The target is coenzyme PQQ synthesis protein D (PqqD) from Janibacter.

Target sequence: MTPQTHWTVPRGVGWTEAADDQGRSIIYVAPLPDGPVSVLPDQSAVIWLAAVEGGGDVVDMVADVLGHHTDYVRADVEAFVAELVQRGLLRRE

Starting antibody Fv, with heavy (HC) and light (LC) chains each numbered sequentially: VH: QVQLVQSGAEVKKPGSSVKVSCKASGGNLNNHALSWVRQAPGQGLEYLGWIYILFRETKYNEKFKGRVTITADKSTSTAYMELSSLRSEDTAVYYCARGLSTRYDTDNKDYWGQGTMVTVSS VL: DVVMTQSPLSLPVTLGQPASISCRSSQSLVTSDGTIYLYWFQQRPGQSPRRLIYKVSNRDSGVPDRFSGSGSGTDFTLKISRVEAEDVGVYYCMQDLENTYTFGQGTKLEIK

The predicted pose of the binder on its target:
Amino acid sequence: MTPQTHWTVPRGVGWTEAADDQGRSIIYVAPLPDGPVSVLPDQSAVIWLAAVEGGGDVVDMVADVLGHHTDYVRADVEAFVAELVQRGLLRRE
Amino acid sequence: QVQLVQSGAEVKKPGSSVKVSCKASGGNLNNHALSWVRQAPGQGLEYLGWIYILFRETKYNEKFKGRVTITADKSTSTAYMELSSLRSEDTAVYYCARGLSTRYDTDNKDYWGQGTMVTVSS
Amino acid sequence: DVVMTQSPLSLPVTLGQPASISCRSSQSLVTSDGTIYLYWFQQRPGQSPRRLIYKVSNRDSGVPDRFSGSGSGTDFTLKISRVEAEDVGVYYCMQDLENTYTFGQGTKLEIK
């Protein structure tokens, strides 16, 4: 059995969700109070929400919601999560 | 126990629109796929579309694409289905349902709203 | 579009006897990992539908063991080993191959 990885938003990082003109989620996330704002549209918003609020395996959730096989999205999803961690916007628990 | 509660019955004229709401009692719908299904009097079940509220991701039955819009309010955990350009054949009971497919809700049973009767008549 | 075709559409059954409902899809429902997203629902008179069977053959919690599902590919069957009065209603199969659900036309089960 593979342990499920949990992700959290680090203390001192803020984020909010808005909608674009097509009703899709956009995430704005930044180190507070004055850090640069990262804008996560489209699939990036889905990855963020799956990690932060999803409660399941991020790759599985993203694949299912976007209608793709997990093998199709795994590398991109994992690379993007790793980038968010590198930038201090997401933390592995 | 989760219970889905829908808005009340509506009588509409042809050419107008209807918006039906669906909210969980004793729970939160944000982490679930919520589907809309209708049933005309004496007829079978017909799928309209679904929304995964957390992601605001939607899928629609192609038959209704362009006339149906499914939205949600994450803060109230409420989903909405709006059907436009109503015709008499749109007269039906409209259900919201969670857990129709186990693809998105692997450990849950299905939950259905009580249904909302929409009558389209002159 | 995946079309689901049920037969029979009307099924009068003597109380205590078995019943069998067929569901056929216009294309194979087997996904690349072998999972088959085929479901059975029951709607008793005057009630909302409820799911009986998920993924071909798995009973939902609280569903009597007289209900069983089987099949693969394009052909699926719901069986009731001994029909009871409470089983009166309409039965629907449903597929979820492409994140868009399609129901069969329904099979109305009645006691003779």
């Amino acid at each position: 059995m593979t342990p499920q990885t949990h992700w959290t938003v680090p203390r001192g990082v803020g984020w909010t969700e808005a909608a674009d003109d097509q009703g899709r989620s956009i995430i704005y996330v930044a180190p507070l109070p004055d850090g640069p704002v990262s804008v996560l549209p489209d699939q990036s918003a889905v990855i963020w929400l799956a990690a932060v609020e999803g409660g399941g395996d991020v790759v599985d959730m993203v694949a299912d919601v976007l209608g793709h096989h997990t093998d199709y999205v795994r590398a991109d999803v994992e690379a993007f999560v790793a980038e968010l961690v590198q930038r201090g916007l997401l933390r592995r628990e | 126990q989760v219970q889905l509660v829908q808005s009340g019955a509506e009588v509409k004229k042809p050419g107008s629109s209807v918006k039906v709401s669906c909210k969980a009692s004793g729970g939160n719908l944000n982490n679930h796929a919520l589907s809309w299904v209708r049933q005309a009097p004496g007829q079978g079940l017909e799928y309209l579309g679904w929304i995964y509220i957390l992601f605001r991701e939607t899928k629609y039955n192609e038959k209704f694409k362009g006339r149906v819009t499914i939205t949600a309010d994450k803060s109230t955990s409420t989903a909405y289905m709006e059907l436009s350009s109503l015709r008499s054949e749109d007269t039906a009971v409209y259900y919201c349902a969670r857990g129709l497919s186990t693809r998105y809700d692997t450990d849950n049973k299905d939950y259905w709203g009580q249904g909302t009767m929409v009558t389209v008549s002159s | 579009d995946v079309v689901m075709t049920q037969s029979p559409l009307s099924l009068p059954v003597t109380l205590g006897q078995p019943a069998s409902i067929s569901c056929r899809s216009s294309q194979s429902l087997v996904t690349s990992d072998g999972t088959i997203y085929l479901y059975w629902f029951q709607q008793r008179p005057g009630q909302s539908p409820r799911r009986l069977i998920y993924k071909v053959s798995n009973r939902d919690s609280g569903v009597p063991d007289r209900f069983s599902g089987s099949g693969s590919g394009t052909d699926f069957t719901l069986k009731i080993s001994r029909v009871e009065a409470e089983d009166v209603g309409v039965y629907y199969c449903m597929q979820d191959l492409e994140n868009t659900y399609t129901f069969g036309q329904g099979t109305k089960l009645e006691i003779k």

Every structure and every effect on binding described here comes from computation, not from an experiment.

## HC F55Y

HC Phe55, in CDR-H2, sits against a hydrophobic patch made of target Val46, Leu49, Ala50, Met61 and Val65. Swapping it for tyrosine has a neutral predicted effect, so the parent sequence, meaning the best design so far, stays as it is. The new ring touches the same residues, and its hydroxyl apparently adds nothing.

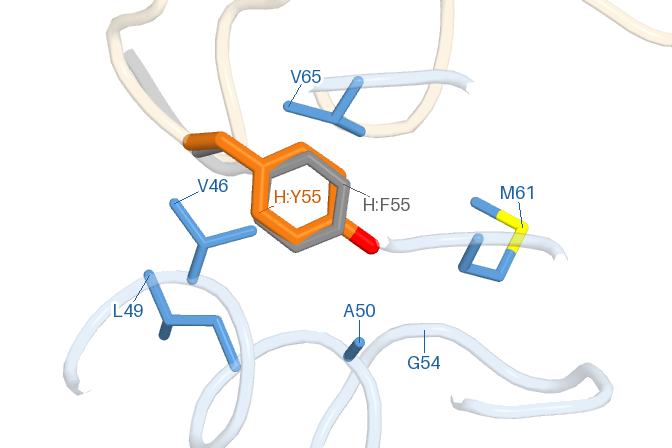
HC F55Y beside target Val46, Leu49, Ala50, Met61 and Val65, with the old side chain gray, the new one orange and the target residues blue. The close-ups each come from a single predicted structure, whose polar contacts are dashed; some don't hold up in repeat predictions, and the text doesn't count them.

## HC N31K

This swap puts lysine in place of HC Asn31, a CDR-H1 residue that only grazes target Glu53 and Gly54. The predicted effect is positive, and the mutant becomes the parent sequence.

The lysine rests against target Gly54 and hydrogen-bonds to the backbone of both residues. Its longer reach probably explains the gain, which comes even though LC Asn99 loses a hydrogen bond to the target Asp64 backbone.

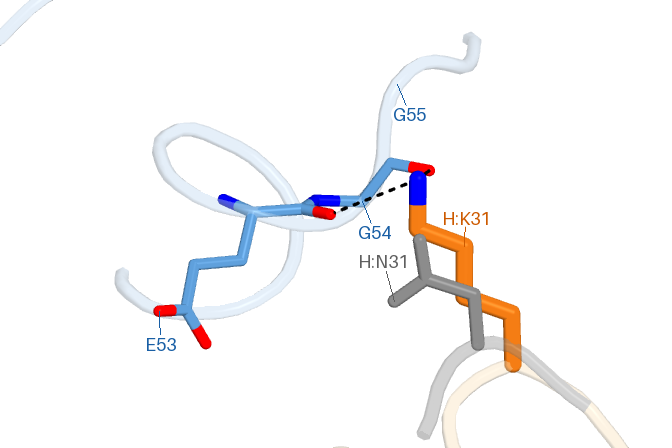
HC N31K with target Glu53, Gly54 and Gly55.

## HC A33P and HC Y104H

Two residues change together: HC Ala33 in CDR-H1, which has no steady target contact, and HC Tyr104 in CDR-H3, which leans on target Asp64. The predicted effect is strongly positive, and both swaps carry forward.

HC Pro33 now touches target Asp64, while HC His104 hydrogen-bonds to it and contacts target Asp60. Neighbouring HC Arg103 also gains contact with target Ala63 and backbone-mediated hydrogen bonds with Asp64 and Gly67. The loops may be seated better against this helix, but this mutant alone cannot say which swap is responsible.

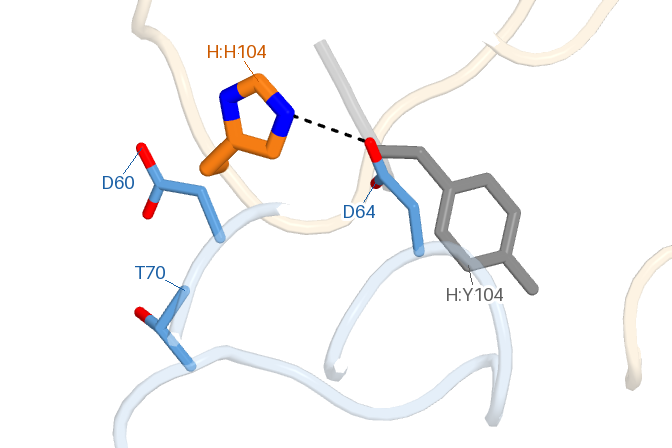
HC Y104H near target Asp60, Asp64 and Thr70, with the old binder laid onto the new pose.

## HC F55R

Here arginine replaces the HC Phe55 ring that covers the target's hydrophobic patch. The predicted effect is strongly negative, and phenylalanine stays. The mutant cannot be placed reliably on the target, so its contacts are unknown. Since tyrosine is tolerated, the likely problem is putting a charge among nonpolar side chains.

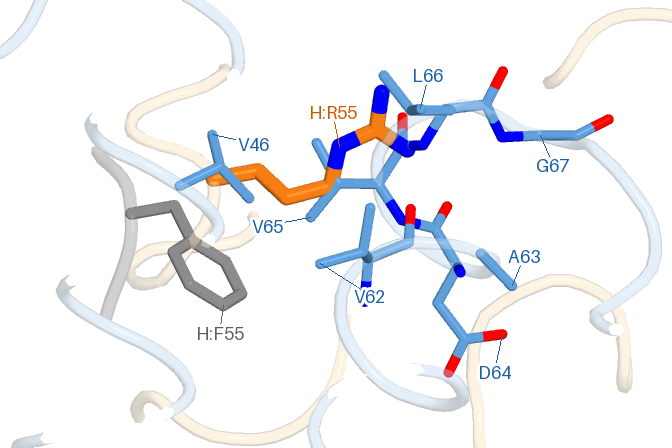
HC F55R laid onto the earlier design's pose, with target Val46 and Val62 through Gly67.

## HC Y52M and HC T102N

Going into this double swap, HC Tyr52 contacts target Val65 and HC Thr102 just brushes target Asp64. The pair is predicted to be neutral, and neither is kept.

HC Met52 spreads across target Met61, Asp64 and Val65, while HC Asn102 stays peripheral. Elsewhere, HC Lys31 picks up target Met61 and HC Arg103 loses target His69. The rearranged packing seems to be an even trade.

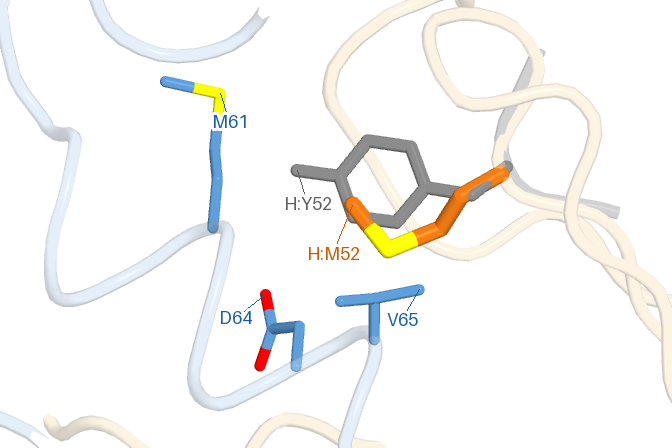
HC Y52M with target Met61, Asp64 and Val65.

## LC D33Y

In CDR-L1, LC Asp33 touches target His69 and hydrogen-bonds to its backbone. With tyrosine there, the predicted effect is positive, and the swap joins the parent sequence.

The ring lies against target His69, Asp71 and Tyr72. That broader surface probably outweighs the loss of both the aspartate's hydrogen bond and one between HC Thr106 and target Asp60.

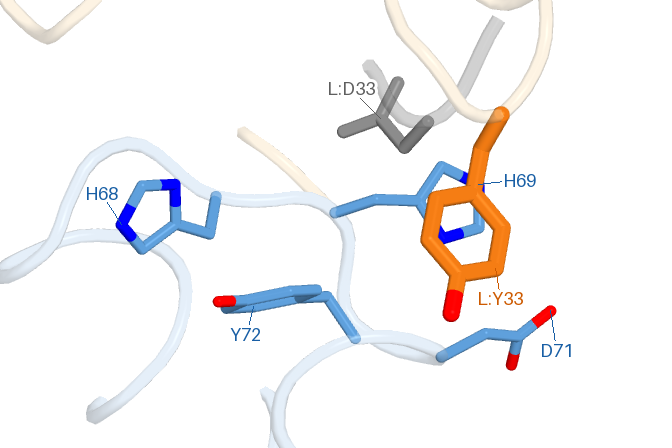
LC D33Y with target His68, His69, Asp71 and Tyr72.

## HC R103V

HC Arg103 runs along target Ala63, Gly67 and His68, bonding to Asp64 through its own backbone and also to the backbone of Gly67. Changing it to valine has a negative predicted effect, so arginine remains. Valine still touches all of these residues but makes neither hydrogen bond, which suggests that packing alone is not enough at the end of this helix.

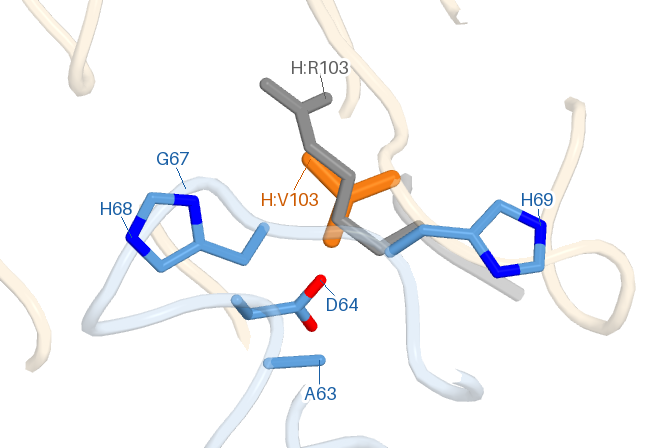
HC R103V with target Ala63, Asp64, Gly67, His68 and His69.

## HC R56E

This mutant reverses the charge of HC Arg56, which forms a salt bridge with target Glu17. The predicted effect is negative, and the swap is dropped.

The new glutamate sits close to target Glu17, so repulsion likely replaces attraction. Contacts also shift farther away: LC Tyr33, for example, loses target Asp71 and Tyr72 while gaining a hydrogen bond to the His69 backbone.

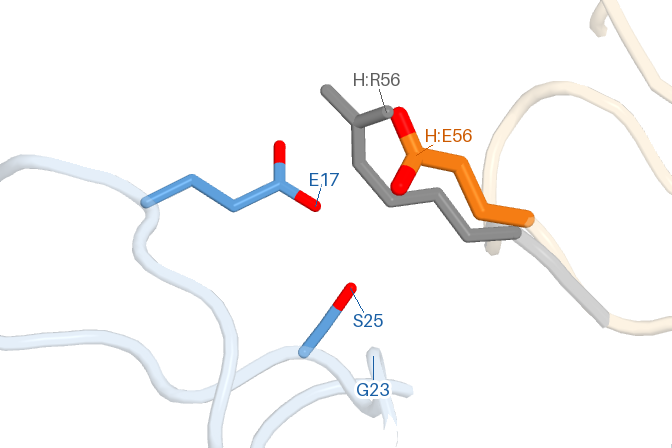
HC R56E with target Glu17, Gly23 and Ser25.

## HC H104Y

HC His104, which contacts target Asp60 and hydrogen-bonds to Asp64, goes back to tyrosine. The prediction hardly moves, and the parent sequence keeps histidine.

Tyrosine lacks the hydrogen bond but lies against target Asp60, Met61 and Asp64. Either ring seems to serve, which points to HC Pro33 as the likelier source of the earlier double mutant's gain.

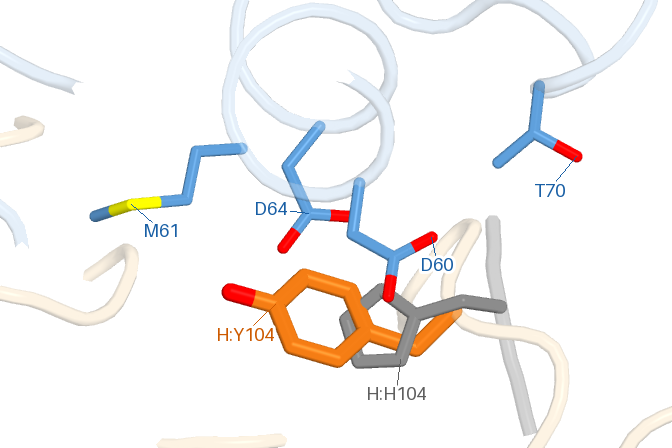
HC H104Y with target Asp60, Met61, Asp64 and Thr70.

## HC T102N

The asparagine swap now comes alone at HC Thr102, which has only a glancing contact with target Asp64. Its predicted effect is neutral, and threonine stays. Asparagine is just as marginal a contact, so there is probably little to gain or lose.

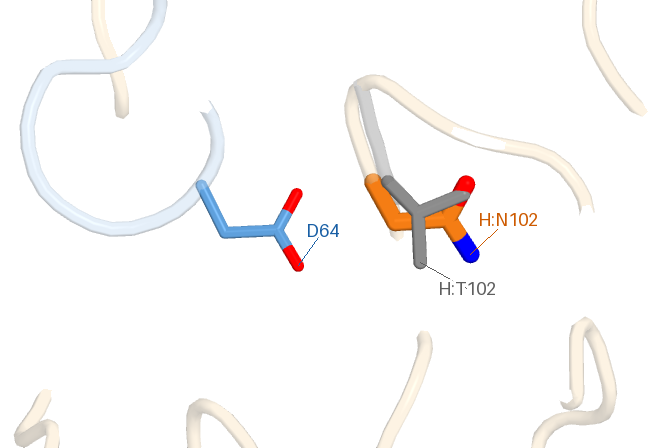
HC T102N beside target Asp64.

## HC R56N and LC Y37K

These swaps replace HC Arg56, a salt-bridge partner of target Glu17, and LC Tyr37, which scarcely reaches target His69. Together they have a strongly negative predicted effect, and both are discarded.

HC Asn56 trades the salt bridge for a hydrogen bond to the target Gly23 backbone, and LC Lys37 finds no stable contact. HC Leu54 also loses target Leu49, and HC Arg103 loses target Ala63 and its backbone bond to Asp64. The missing salt bridge plausibly contributes, but the two swaps cannot be separated here.

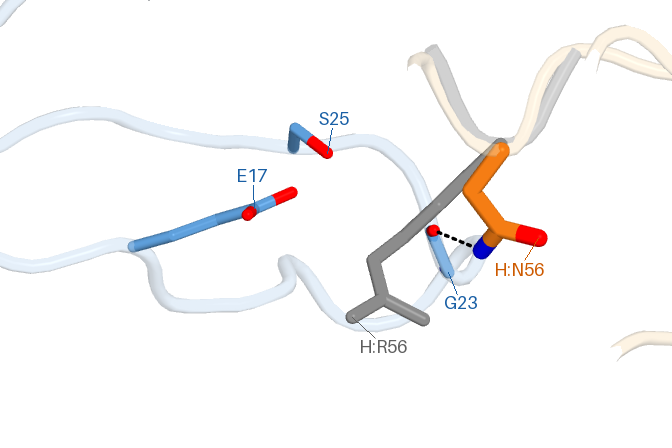
HC R56N with target Glu17, Gly23 and Ser25.

## HC T102R

HC Thr102, on the fringe of target Asp64, now becomes arginine. The predicted effect is neutral, leaving the parent sequence unchanged. Arginine does lie against target Asp64 and form a salt bridge with it, so the contacts do not explain the result. The cost of desolvating and ordering a long side chain may cancel the benefit.

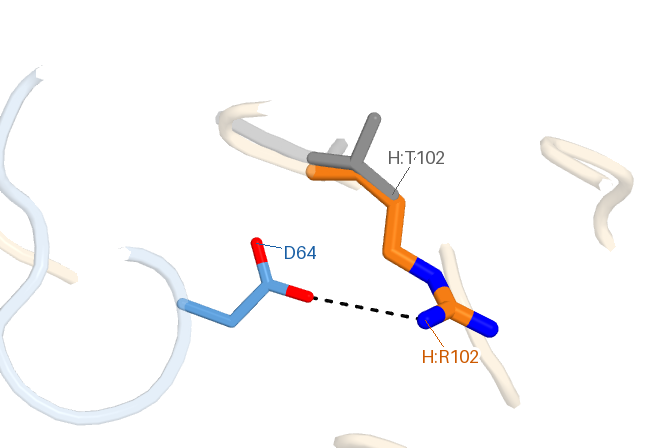
HC T102R beside target Asp64.

## HC W50F

HC Trp50 in CDR-H2 rests on target Val65. Shrinking it to phenylalanine makes no appreciable predicted difference, and tryptophan is retained. The smaller ring only skims target Asp64 and Val65, but HC Tyr52 gains contact with target Met61, which may compensate.

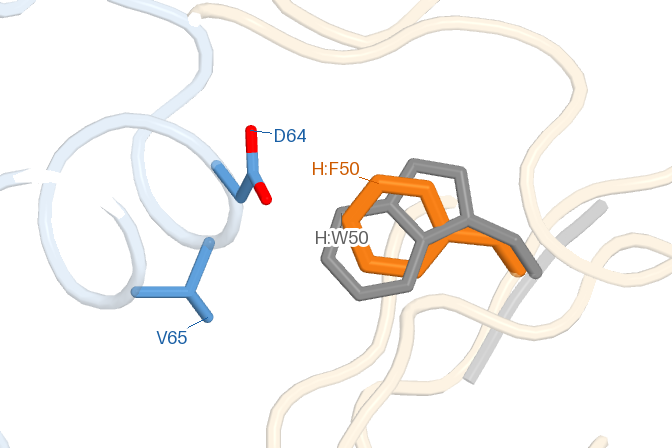
HC W50F with target Asp64 and Val65.

## LC Y37P

Proline replaces LC Tyr37, whose only contact is a light touch on target His69. The predicted effect is strongly negative, so tyrosine stays.

Proline makes no steady contact. As in the mutant carrying LC Y37K, HC Arg103 loses target Ala63 and its backbone bond to Asp64, although new contacts appear elsewhere. The tyrosine may support CDR-H3, and proline may also distort CDR-L1.

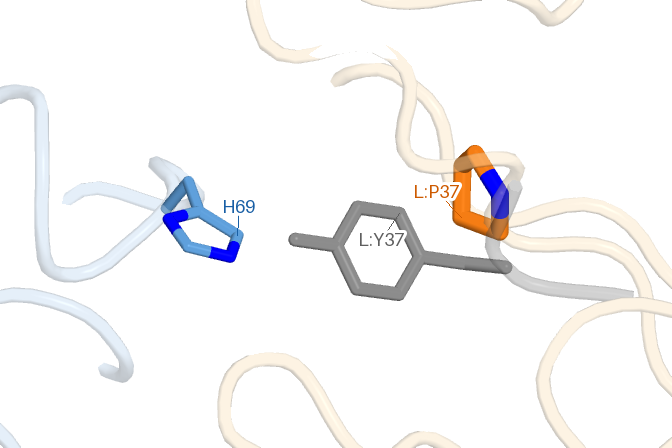
LC Y37P beside target His69.

## HC P33H and HC R103H

Histidines replace HC Pro33, which touches target Asp64, and HC Arg103, which engages target Ala63, Asp64, Gly67 and His68. For this pair the predicted effect is negative, and the parent sequence stands.

HC His33 contacts target Asp64 and hydrogen-bonds to its backbone. HC His103 keeps its backbone bond to target Asp64 and still touches Gly67, but loses Ala63, His68 and the Gly67 hydrogen bond. Valine loses that bond too, making it a plausible cause, though removing the proline may also matter.

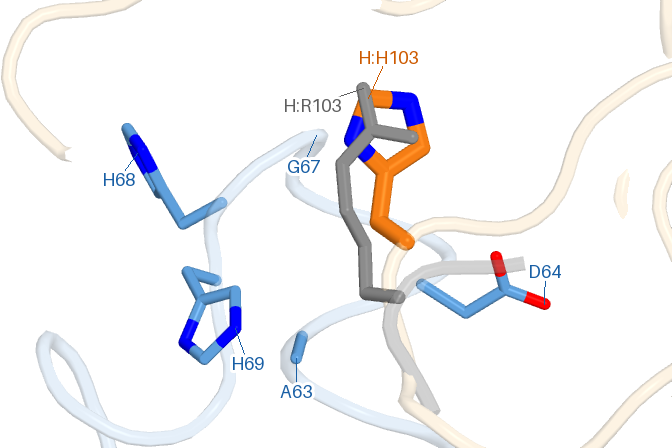
HC R103H with target Ala63, Asp64, Gly67, His68 and His69.

## What the predictions favor

The top-ranked design carries HC N31K, HC A33P, HC Y104H and LC D33Y. Relative to the start, their combined predicted effect is strongly positive, and the interface is modelled with confidence.

Final sequence: VH: QVQLVQSGAEVKKPGSSVKVSCKASGGNLNKHPLSWVRQAPGQGLEYLGWIYILFRETKYNEKFKGRVTITADKSTSTAYMELSSLRSEDTAVYYCARGLSTRHDTDNKDYWGQGTMVTVSS VL: DVVMTQSPLSLPVTLGQPASISCRSSQSLVTSYGTIYLYWFQQRPGQSPRRLIYKVSNRDSGVPDRFSGSGSGTDFTLKISRVEAEDVGVYYCMQDLENTYTFGQGTKLEIK

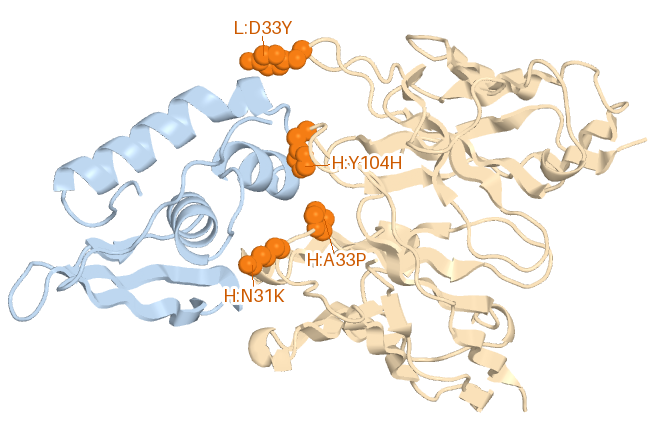
The final complex, with the target pale blue, the binder pale orange and the side chains that differ from the start as orange spheres.

The predictions favor an uncharged aromatic ring at HC 55 on the target's hydrophobic patch, flanked by HC Leu54 and bulky residues at HC 50 and 52. They also favor a positive charge at HC 56 facing target Glu17, and lysine at HC 31 reaching target Gly54.

Around target Asp64 and Gly67, the preferred set is proline at HC 33, arginine at HC 103, and histidine or tyrosine at HC 104, while HC 102 is permissive. Tyrosine suits LC 33, against target His69, Asp71 and Tyr72.

The changes to avoid are arginine at HC 55, an acid at HC 56, a shorter side chain at HC 103, and probably replacing LC Tyr37, however little of the target it touches.